# A Nanobody Against a Bacterial Anticodon-Binding Domain

A lysine stood out at this site, projecting from a helix beside a stretch of β-strands with many nonpolar side chains. It belonged to our target, a bacterial anticodon-binding domain-containing protein, and facing it was a nanobody of 117 residues. Every structure and binding effect you will meet here was predicted by computer, and none was measured at the bench.

The target sequence: MSGLLDFLLEHYAGKFPVWLAPQQVAVLPISDRFAPYAGEVALKLKQNRVRVQVDERNEKIGKKIREAEMMRIPYMLGVGEKEMHENMLSVRRQGRGDAGILPVADFLKNIVAEISERKSVE

The starting nanobody: EVQLVESGGGLVQPGGSLRLSCAASGGTATVDNMGWFRQAPGKEREFVAAINTNVGTTAYADSVKGRFTISADNSKNTAYLQMNSLKPEDTAVYYCAKREDFQFNDWGQGTLVTVSS

Modelled complex:
């Protein structure tokens, strides 16, 4: 990975496929009330070796999304009232926009598969 | 501004079916990112289903999974909720809503569904 990683960093110009991205997922609570749920989601992702951060700031969700996109994070996960109550995630894919709402288990399955298959940037 | 109008509500016996429609007009006039919510008397509005037609994903509250199906037809600017195997606890005012930035910001006025036992 290390020598190949140097080549891939240069080749991708910092726009990594998900398996290679320094931060793969940003969990974005819609308000600070949902930070505990966001932390639970982040823990499940970390337990599956996904590189994840949580934006716990008391900030508007639109700004959190914009900043995560500027950081080139492949996946952004919105979590609010319905996500918490139904154990779901709102998903946004870098470059593709809103990707719908998924159960946590389904998102985990999908991203783990994407990482293990080492899919290219689209 | 986007306007959303629900229709198709009514009285139905337990075990019956109804199909709700949500016609979108104004603004972008698209139904590519839509949801259905419901509010029973004396309860908070709760999530029912959501669809994103751009990526072909759907999500359902556990209470309706397997019984309800959300769909959308962008050529008709209309979203649908097919409700099968209806139960008295499904009695509620049903609202459609349009989603942007992880939030539902535009809402219809609602259509009443009554499932009488």
């Amino acid at each position: 990975m290390s020598g190949l990683l140097d080549f891939l960093l240069e080749h991708y110009a910092g726009k990594f496929p998900v398996w290679l991205a320094p931060q793969q997922v940003a969990v974005l609570p819609i308000s600070d009330r949902f930070a505990p749920y966001a932390g639970e989601v982040a823990l499940k992702l970390k337990q599956n070796r996904v590189r994840v951060q949580v934006d716990e700031r008391n900030e508007k969700i639109g700004k959190k999304i914009r900043e995560a996109e500027m950081m080139r994070i492949p996946y952004m996960l919105g979590v609010g009232e319905k996500e918490m109550h139904e154990n779901m995630l709102s998903v946004r894919r870098q470059g593709r926009g809103d990707a719908g709402i998924l159960p946590v288990a389904d998102f985990l399955k999908n991203i783990v598969a994407e990482i293990s298959e080492r899919k290219s940037v689209e | 501004e986007v306007q959303l109008v629900e229709s198709g509500g009514g009285l139905v016996q337990p075990g019956g079916s109804l199909r709700l429609s949500c016609a979108a007009s104004g603004g972008t006039a698209t139904v590519d990112n839509m949801g259905w919510f419901r509010q029973a008397p004396g309860k908070e509005r709760e999530f029912v289903a959501a669809i994103n037609t751009n990526v072909g994903t759907t999500a359902y509250a556990d209470s309706v999974k397997g019984r309800f199906t959300i769909s959308a037809d962008n050529s008709k600017n209309t979203a649908y909720l097919q409700m099968n195997s209806l139960k008295p606890e499904d009695t509620a005012v049903y609202y459609c809503a349009k989603r942007e930035d992880f939030q539902f910001n535009d809402w219809g006025q609602g259509t009443l569904v009554t499932v009488s036992s």

Residues are numbered sequentially along each chain, without an antibody numbering scheme. That lysine was the target's Lys82, and the binder initially met it with framework Phe47 and CDR3 Phe104, while CDR2 lay along target residues Asp98 to Leu102. Each mutant was compared with the parent sequence, meaning the best design up to that point.

## 1. Positions 57 and 103

We begin with asparagine in place of Thr57 in CDR2 and glutamate in place of Gln103 in CDR3. The threonine had rested on the target's Leu102, and the glutamine on its Ile61. Predicted binding after these mutations improved, and the mutant became the parent sequence.

Asn57 lay against the target's Gly100 and hydrogen-bonded to the backbone of Ile101, while Glu103 kept the Ile61 contact. An amide pairs well with an exposed strand edge, which may explain the gain, but neither mutation was tested alone.

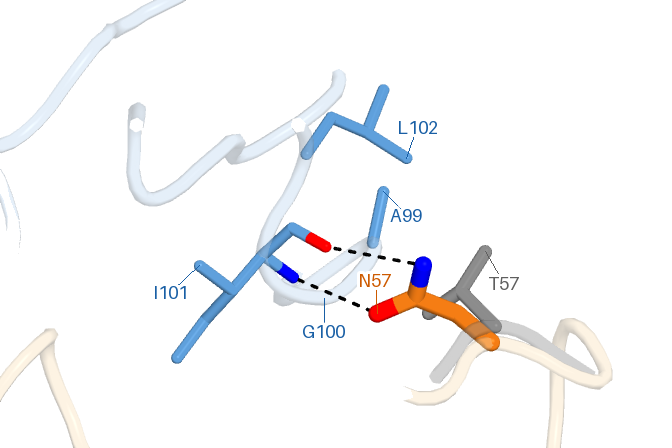
Asparagine (orange) in place of Thr57 (gray), with target residues Ala99 to Leu102 in blue. Dashes in these pictures mark polar contacts in a single prediction; some don't hold up in repeat predictions, and the text doesn't count them.

## 2. Position 58

Next door in CDR2 came isoleucine in place of Thr58, which had only grazed the target's Ile101. With this mutation, the nanobody was predicted to bind more strongly, and Ile58 was carried forward.

The isoleucine merely brushed target residues Ile101, Leu102 and Pro103. But the binder's Asn57 shifted, moving its hydrogen bond to the target's Ala99 backbone and settling against Leu102. The benefit may have been indirect, through reseating the loop.

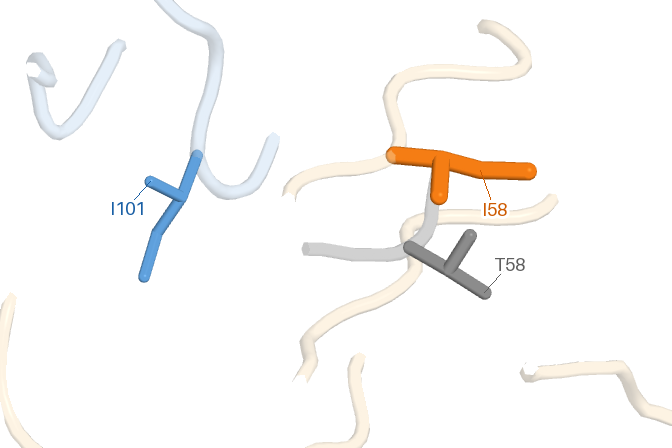
Isoleucine in place of Thr58, beside the target's Ile101.

## 3. Position 57

Now consider tryptophan in place of Asn57, which held the target's Ala99 backbone and touched Leu102. The mutation sharply decreased predicted affinity, so the parent sequence stayed.

The mutant could not be placed reliably on the target. Presumably the large indole fitted poorly where a small amide had approached the strand.

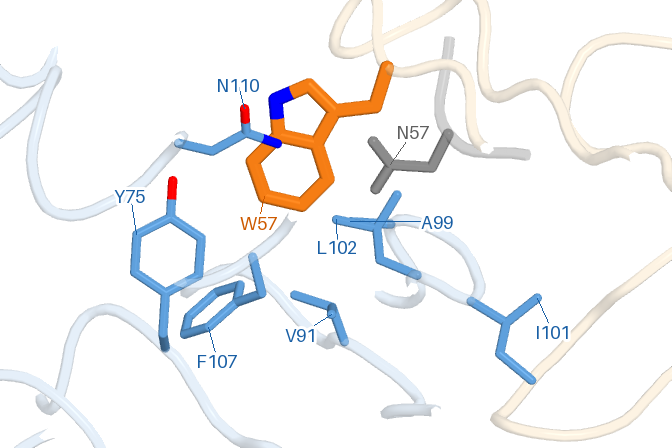
Tryptophan in place of Asn57, with target residues including Ala99, Ile101 and Leu102.

## 4. Position 99

In CDR3 we had glutamine in place of Arg99. The arginine had formed a salt bridge with the target's Asp98, hydrogen-bonded to Ser90 and touched Gly100 and Ile101, while sitting near the positive Lys82. When modeled, the mutation appeared to enhance binding, and it joined the parent sequence.

Gln99 gave up the salt bridge but kept the Ser90 bond and Ile101 contact. Nearby, the binder's Asp101 gained contact with the target's Ile65, and Glu103 with Ile61. Relief from repulsion by Lys82 probably helped. A salt bridge has to be judged together with the charges around it.

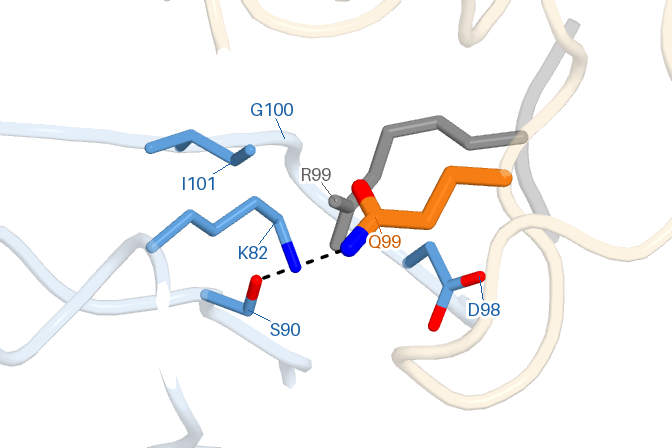
Glutamine in place of Arg99, among the target's Lys82, Ser90, Asp98 and Ile101.

## 5. Position 32

Over in CDR1, the mutation was asparagine in place of Asp32, which had no lasting contact with the target. Here is what that did: it kept predicted affinity about the same, and the parent sequence was retained.

The asparagine also stayed clear of the target, so the lost charge probably mattered little.

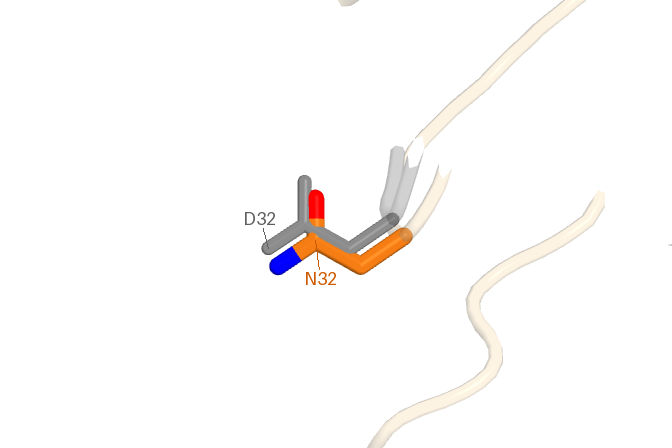
Asparagine in place of Asp32, with no target residue near enough to show.

## 6. Position 99

Take tyrosine in place of Gln99, the partner of the target's Ser90 and Ile101. My read of the prediction was a loss in affinity, and glutamine stayed.

Tyr99 still hydrogen-bonded to Ser90 and added packing against Ser90 and Asp98, but the binder's Glu103 left the target's Ile61. Despite the extra contact, the rigid ring may have nudged CDR3 out of position.

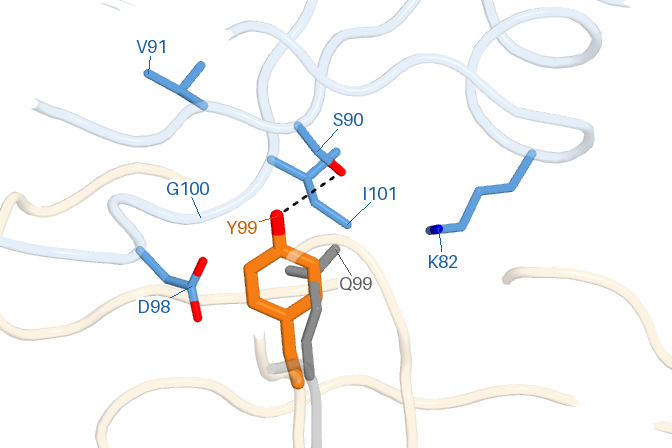
Tyrosine in place of Gln99, near the target's Lys82, Ser90, Asp98 and Ile101.

## 7. Position 102

Then came tyrosine in place of Phe102. This CDR3 ring filled a target pocket formed by Ile61, Ile65, Met76 to Gly78 and Ser90 to Arg92. Predicted binding after the mutation was reduced, and it was dropped.

Tyr102 hydrogen-bonded to the Met76 backbone, and its own backbone bonded to Lys82, but it lost packing on Met76 and Val91. The binder's Glu103 also slipped off Ile61. The new bonds probably did not repay the cost of fitting a hydroxyl into a largely nonpolar pocket.

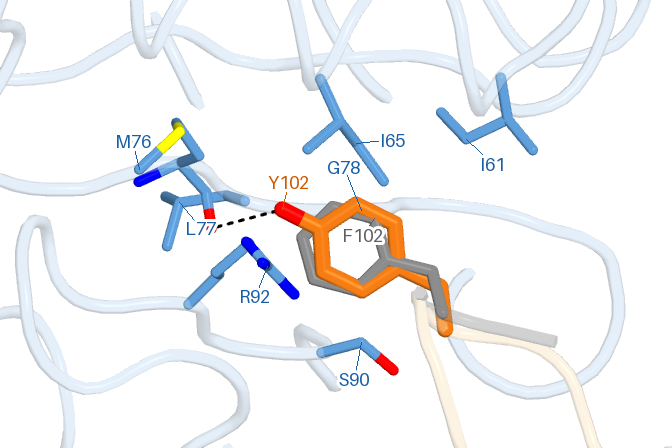
Tyrosine in place of Phe102, surrounded by target residues including Ile61, Ile65, Met76 and Arg92.

## 8. Positions 28 and 54

This mutant had serine in place of Thr28 in CDR1 and aspartate in place of Asn54 in CDR2. Neither original residue touched the target consistently. So mutated, the nanobody was expected to bind about as strongly, and neither mutation was kept.

Ser28 remained apart, Asp54 brushed the target's Arg96, and the binder's Asn33 gained a hydrogen bond to the target's Gly100 backbone. These peripheral additions apparently counted for little.

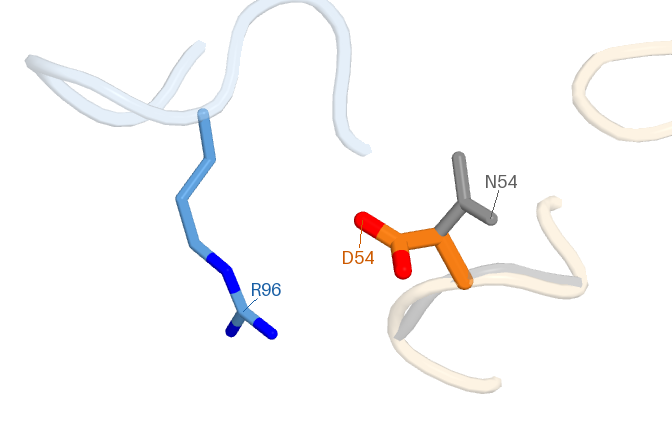
Aspartate in place of Asn54, near the target's Arg96.

## 9. Position 57

Back in CDR2, we had serine in place of Asn57, the residue contacting the target's Ala99 backbone and Leu102. This greatly decreased computed affinity, and asparagine remained.

Ser57 only skimmed target residues Ala99 to Ile101. Serine can hydrogen-bond too, but it was probably too short here. Together with tryptophan, that suggested a narrow size preference.

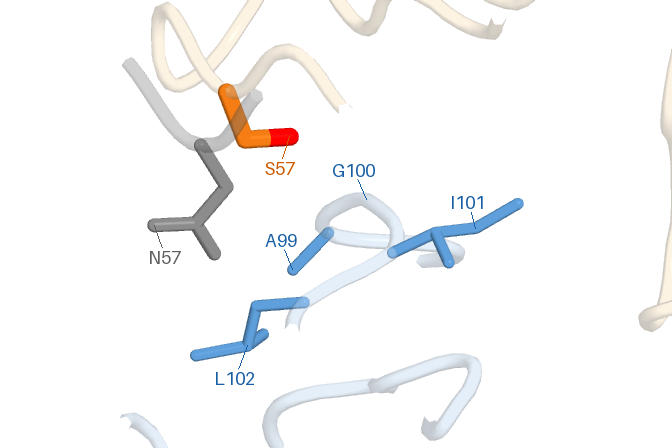
Serine in place of Asn57, alongside target residues Ala99 to Leu102.

## 10. Positions 52 and 99

Here were histidine in place of Asn52 and phenylalanine in place of Gln99. In CDR2, Asn52 had bonded to the target's Asp98 backbone and touched Ala99 and Gly100, while Gln99 had engaged Ser90 and Ile101. In the model, the pair appeared to impair binding severely and was discarded.

His52 preserved the asparagine's contacts. Phe99 leaned on Ser90 and Ile101 without a hydrogen bond, and the binder lost contacts from Phe37 to the target's Lys82 and from Asp101 to Ile65. The tyrosine result made the ring a plausible culprit, though histidine may have contributed.

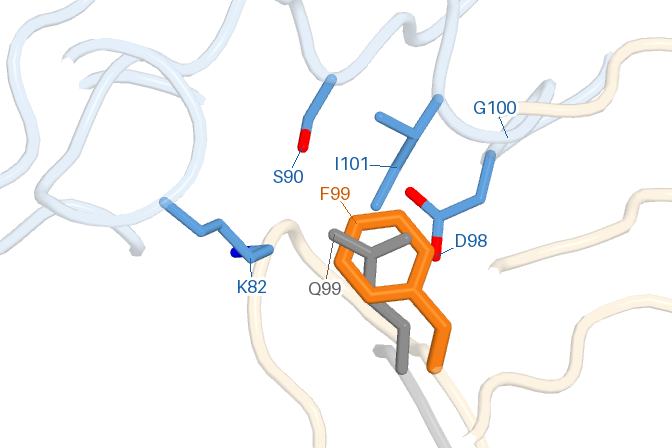
Phenylalanine in place of Gln99, near the target's Lys82, Ser90 and Ile101.

## 11. Positions 101 and 102

Within CDR3 came proline in place of Asp101 and histidine in place of Phe102. The aspartate had touched the target's Ile65, formed a salt bridge with Arg92 and bonded through its backbone to Asp98, and the phenylalanine had filled the pocket. Together, the mutations lowered predicted affinity drastically, leaving the parent sequence standing.

No trustworthy complex emerged. Proline lacks a backbone NH and constrains a loop, while histidine brings polarity to a greasy pocket. Either could have been responsible.

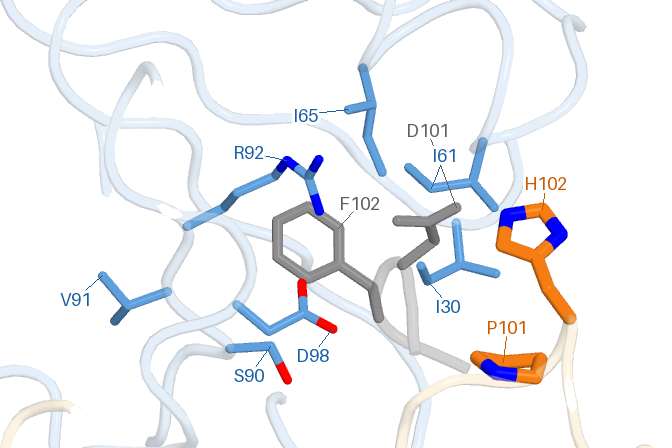
Proline in place of Asp101 and histidine in place of Phe102, laid onto the parent sequence's pose near the target's Ile61, Ile65, Arg92 and Asp98.

## 12. Positions 57 and 101

Consider glycine in place of Asn57 with asparagine in place of Asp101. The former residues had engaged the target's Ala99 and Leu102, and its Ile65, Arg92 and Asp98, respectively. I read the prediction as a loss in affinity, and the pair was set aside.

Gly57 made only glancing contact. Asn101 kept its partners, with a hydrogen bond replacing the Arg92 salt bridge. I suspected the missing amide at 57, although the contacts did not explain why this mutant suffered less than the serine one.

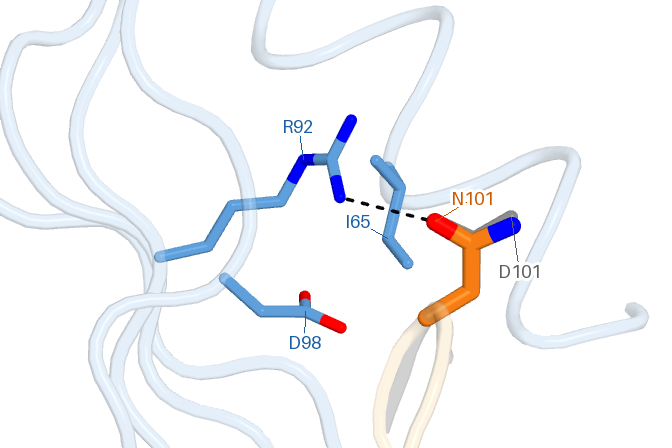
Asparagine in place of Asp101, beside the target's Ile65, Arg92 and Asp98.

## 13. Position 30

In CDR1 we had asparagine in place of Thr30, a residue without a stable target partner. Predicted binding afterward was essentially unchanged, and threonine stayed.

Asn30 found no partner either, consistent with a position outside the interface.

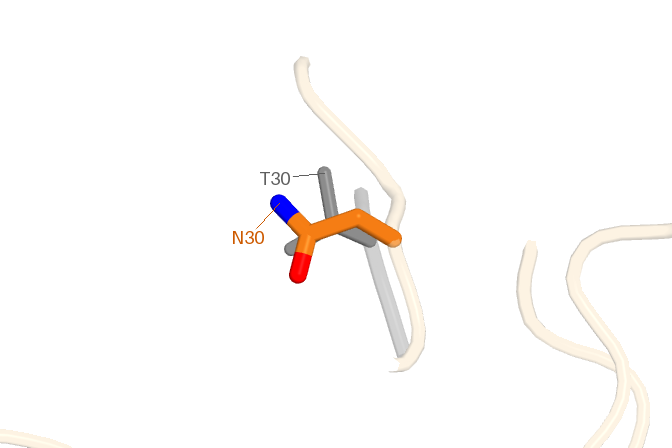
Asparagine in place of Thr30, with no target residue within drawing range.

## 14. Position 104

Now take asparagine in place of Phe104, the CDR3 ring resting on the target's Lys82 and Ile101. With that mutation, the nanobody was predicted to bind far less strongly, and it was not adopted.

The model gave no dependable binding arrangement. A phenyl ring can cover both a lysine's hydrocarbon stem and an isoleucine, which a small polar amide probably could not.

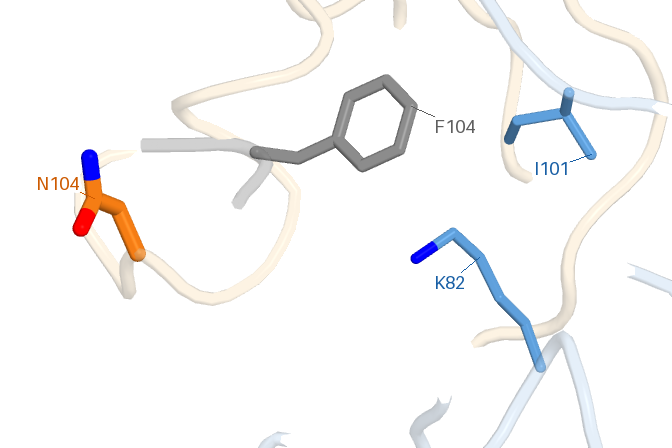
Asparagine in place of Phe104, laid onto the parent sequence's pose beside the target's Lys82 and Ile101.

## 15. Positions 33 and 52

This mutant carried glutamate in place of Asn33 and threonine in place of Asn52. In CDR1, Asn33 had grazed the target's Asp98 and Gly100, while Asn52 had bonded to the Asp98 backbone and touched Ala99 and Gly100. The mutations strongly decreased predicted affinity and were left behind.

Glu33 pressed against the like-charged Asp98, and Thr52 kept the packing without the hydrogen bond. The binder's Asn57 also shifted, and its Ala50 left the target's Ile101. Repulsion and the lost bond were both plausible causes.

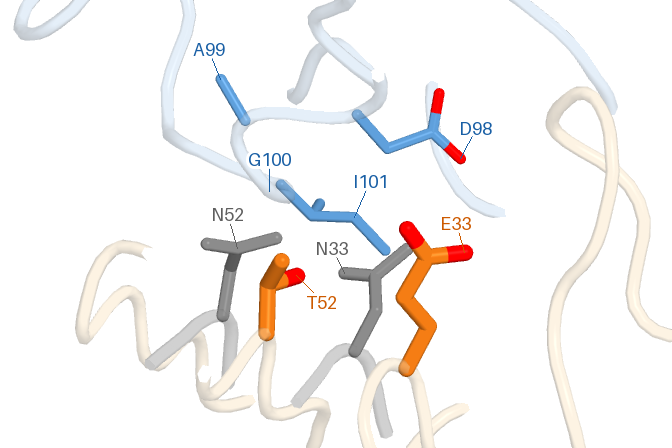
Glutamate in place of Asn33 and threonine in place of Asn52, facing target residues Asp98 to Ile101.

## 16. Positions 33 and 99

Next were threonine in place of Asn33, which had lightly touched the target's Asp98 and Gly100, and glutamate in place of Gln99, which had contacted Ser90 and Ile101. As modeled, they appeared to impair binding greatly, so the parent sequence held.

Thr33 made only faint contact. Glu99 formed a salt bridge with the target's Lys82, but approached the negative Glu83 and abandoned Ser90 and Ile101, while CDR2 contacts rearranged. Charge may have pulled this side chain from its seat, though threonine's share was unknown.

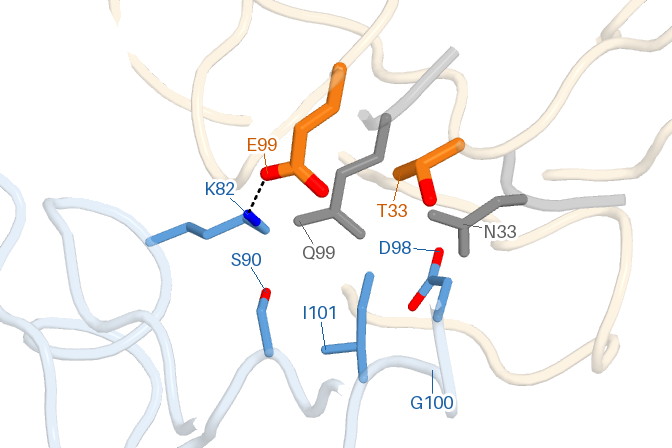
Threonine in place of Asn33 and glutamate in place of Gln99, near the target's Lys82, Ser90, Asp98 and Ile101.

## 17. Position 101

Consider serine in place of Asp101, which touched the target's Ile65, paired with Arg92 and sat near the like-charged Asp98. It kept predicted affinity roughly unchanged, and aspartate was retained.

Ser101 preserved only the backbone hydrogen bond to Asp98. Perhaps the lost attraction and lost repulsion offset each other, or the backbone simply mattered more than the side chain.

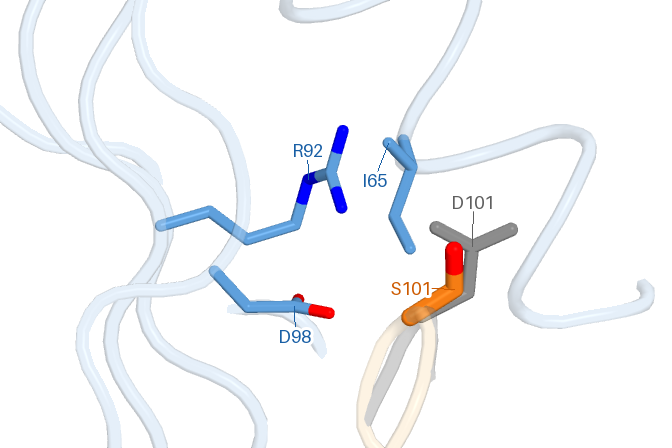
Serine in place of Asp101, beside the target's Ile65, Arg92 and Asp98.

## What the predictions favored

The best design was mutant 4, carrying Asn57, Ile58, Gln99 and Glu103. It was predicted to bind far better than the starting nanobody, with a confidently modeled interface.

Its sequence: EVQLVESGGGLVQPGGSLRLSCAASGGTATVDNMGWFRQAPGKEREFVAAINTNVGNIAYADSVKGRFTISADNSKNTAYLQMNSLKPEDTAVYYCAKQEDFEFNDWGQGTLVTVSS

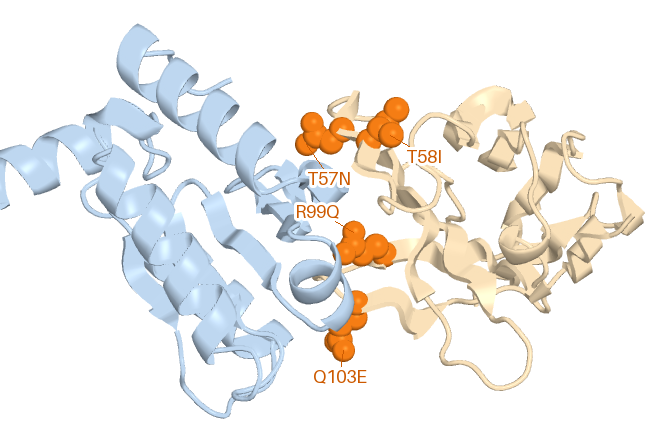
The final complex, with the target in pale blue, the binder in pale orange and the side chains that differ from the start as orange spheres.

The predictions favored two phenylalanine anchors in the binder: Phe102 in the pocket beside the target's Ile61 and Ile65, and Phe104 across its Lys82 and Ile101. Framework Phe37 and Phe47 also covered Lys82, though they were never varied.

Along the target's strand from Asp98 to Leu102, the models preferred an asparagine at binder position 57, long enough to reach the backbone, with isoleucine beside it at 58. Asn52 supplied another backbone bond, but was never mutated alone. Position 99 did best with neutral, flexible glutamine bonding to the target's Ser90. Binder positions 28, 30, 32, 54 and 101 tolerated the small polar replacements that could be judged apart from other losses.

What the predictions discouraged was added polarity at either anchor, a much larger or smaller side chain at 57, a ring or charge at 99, and possibly an acid at 33 facing the target's Asp98.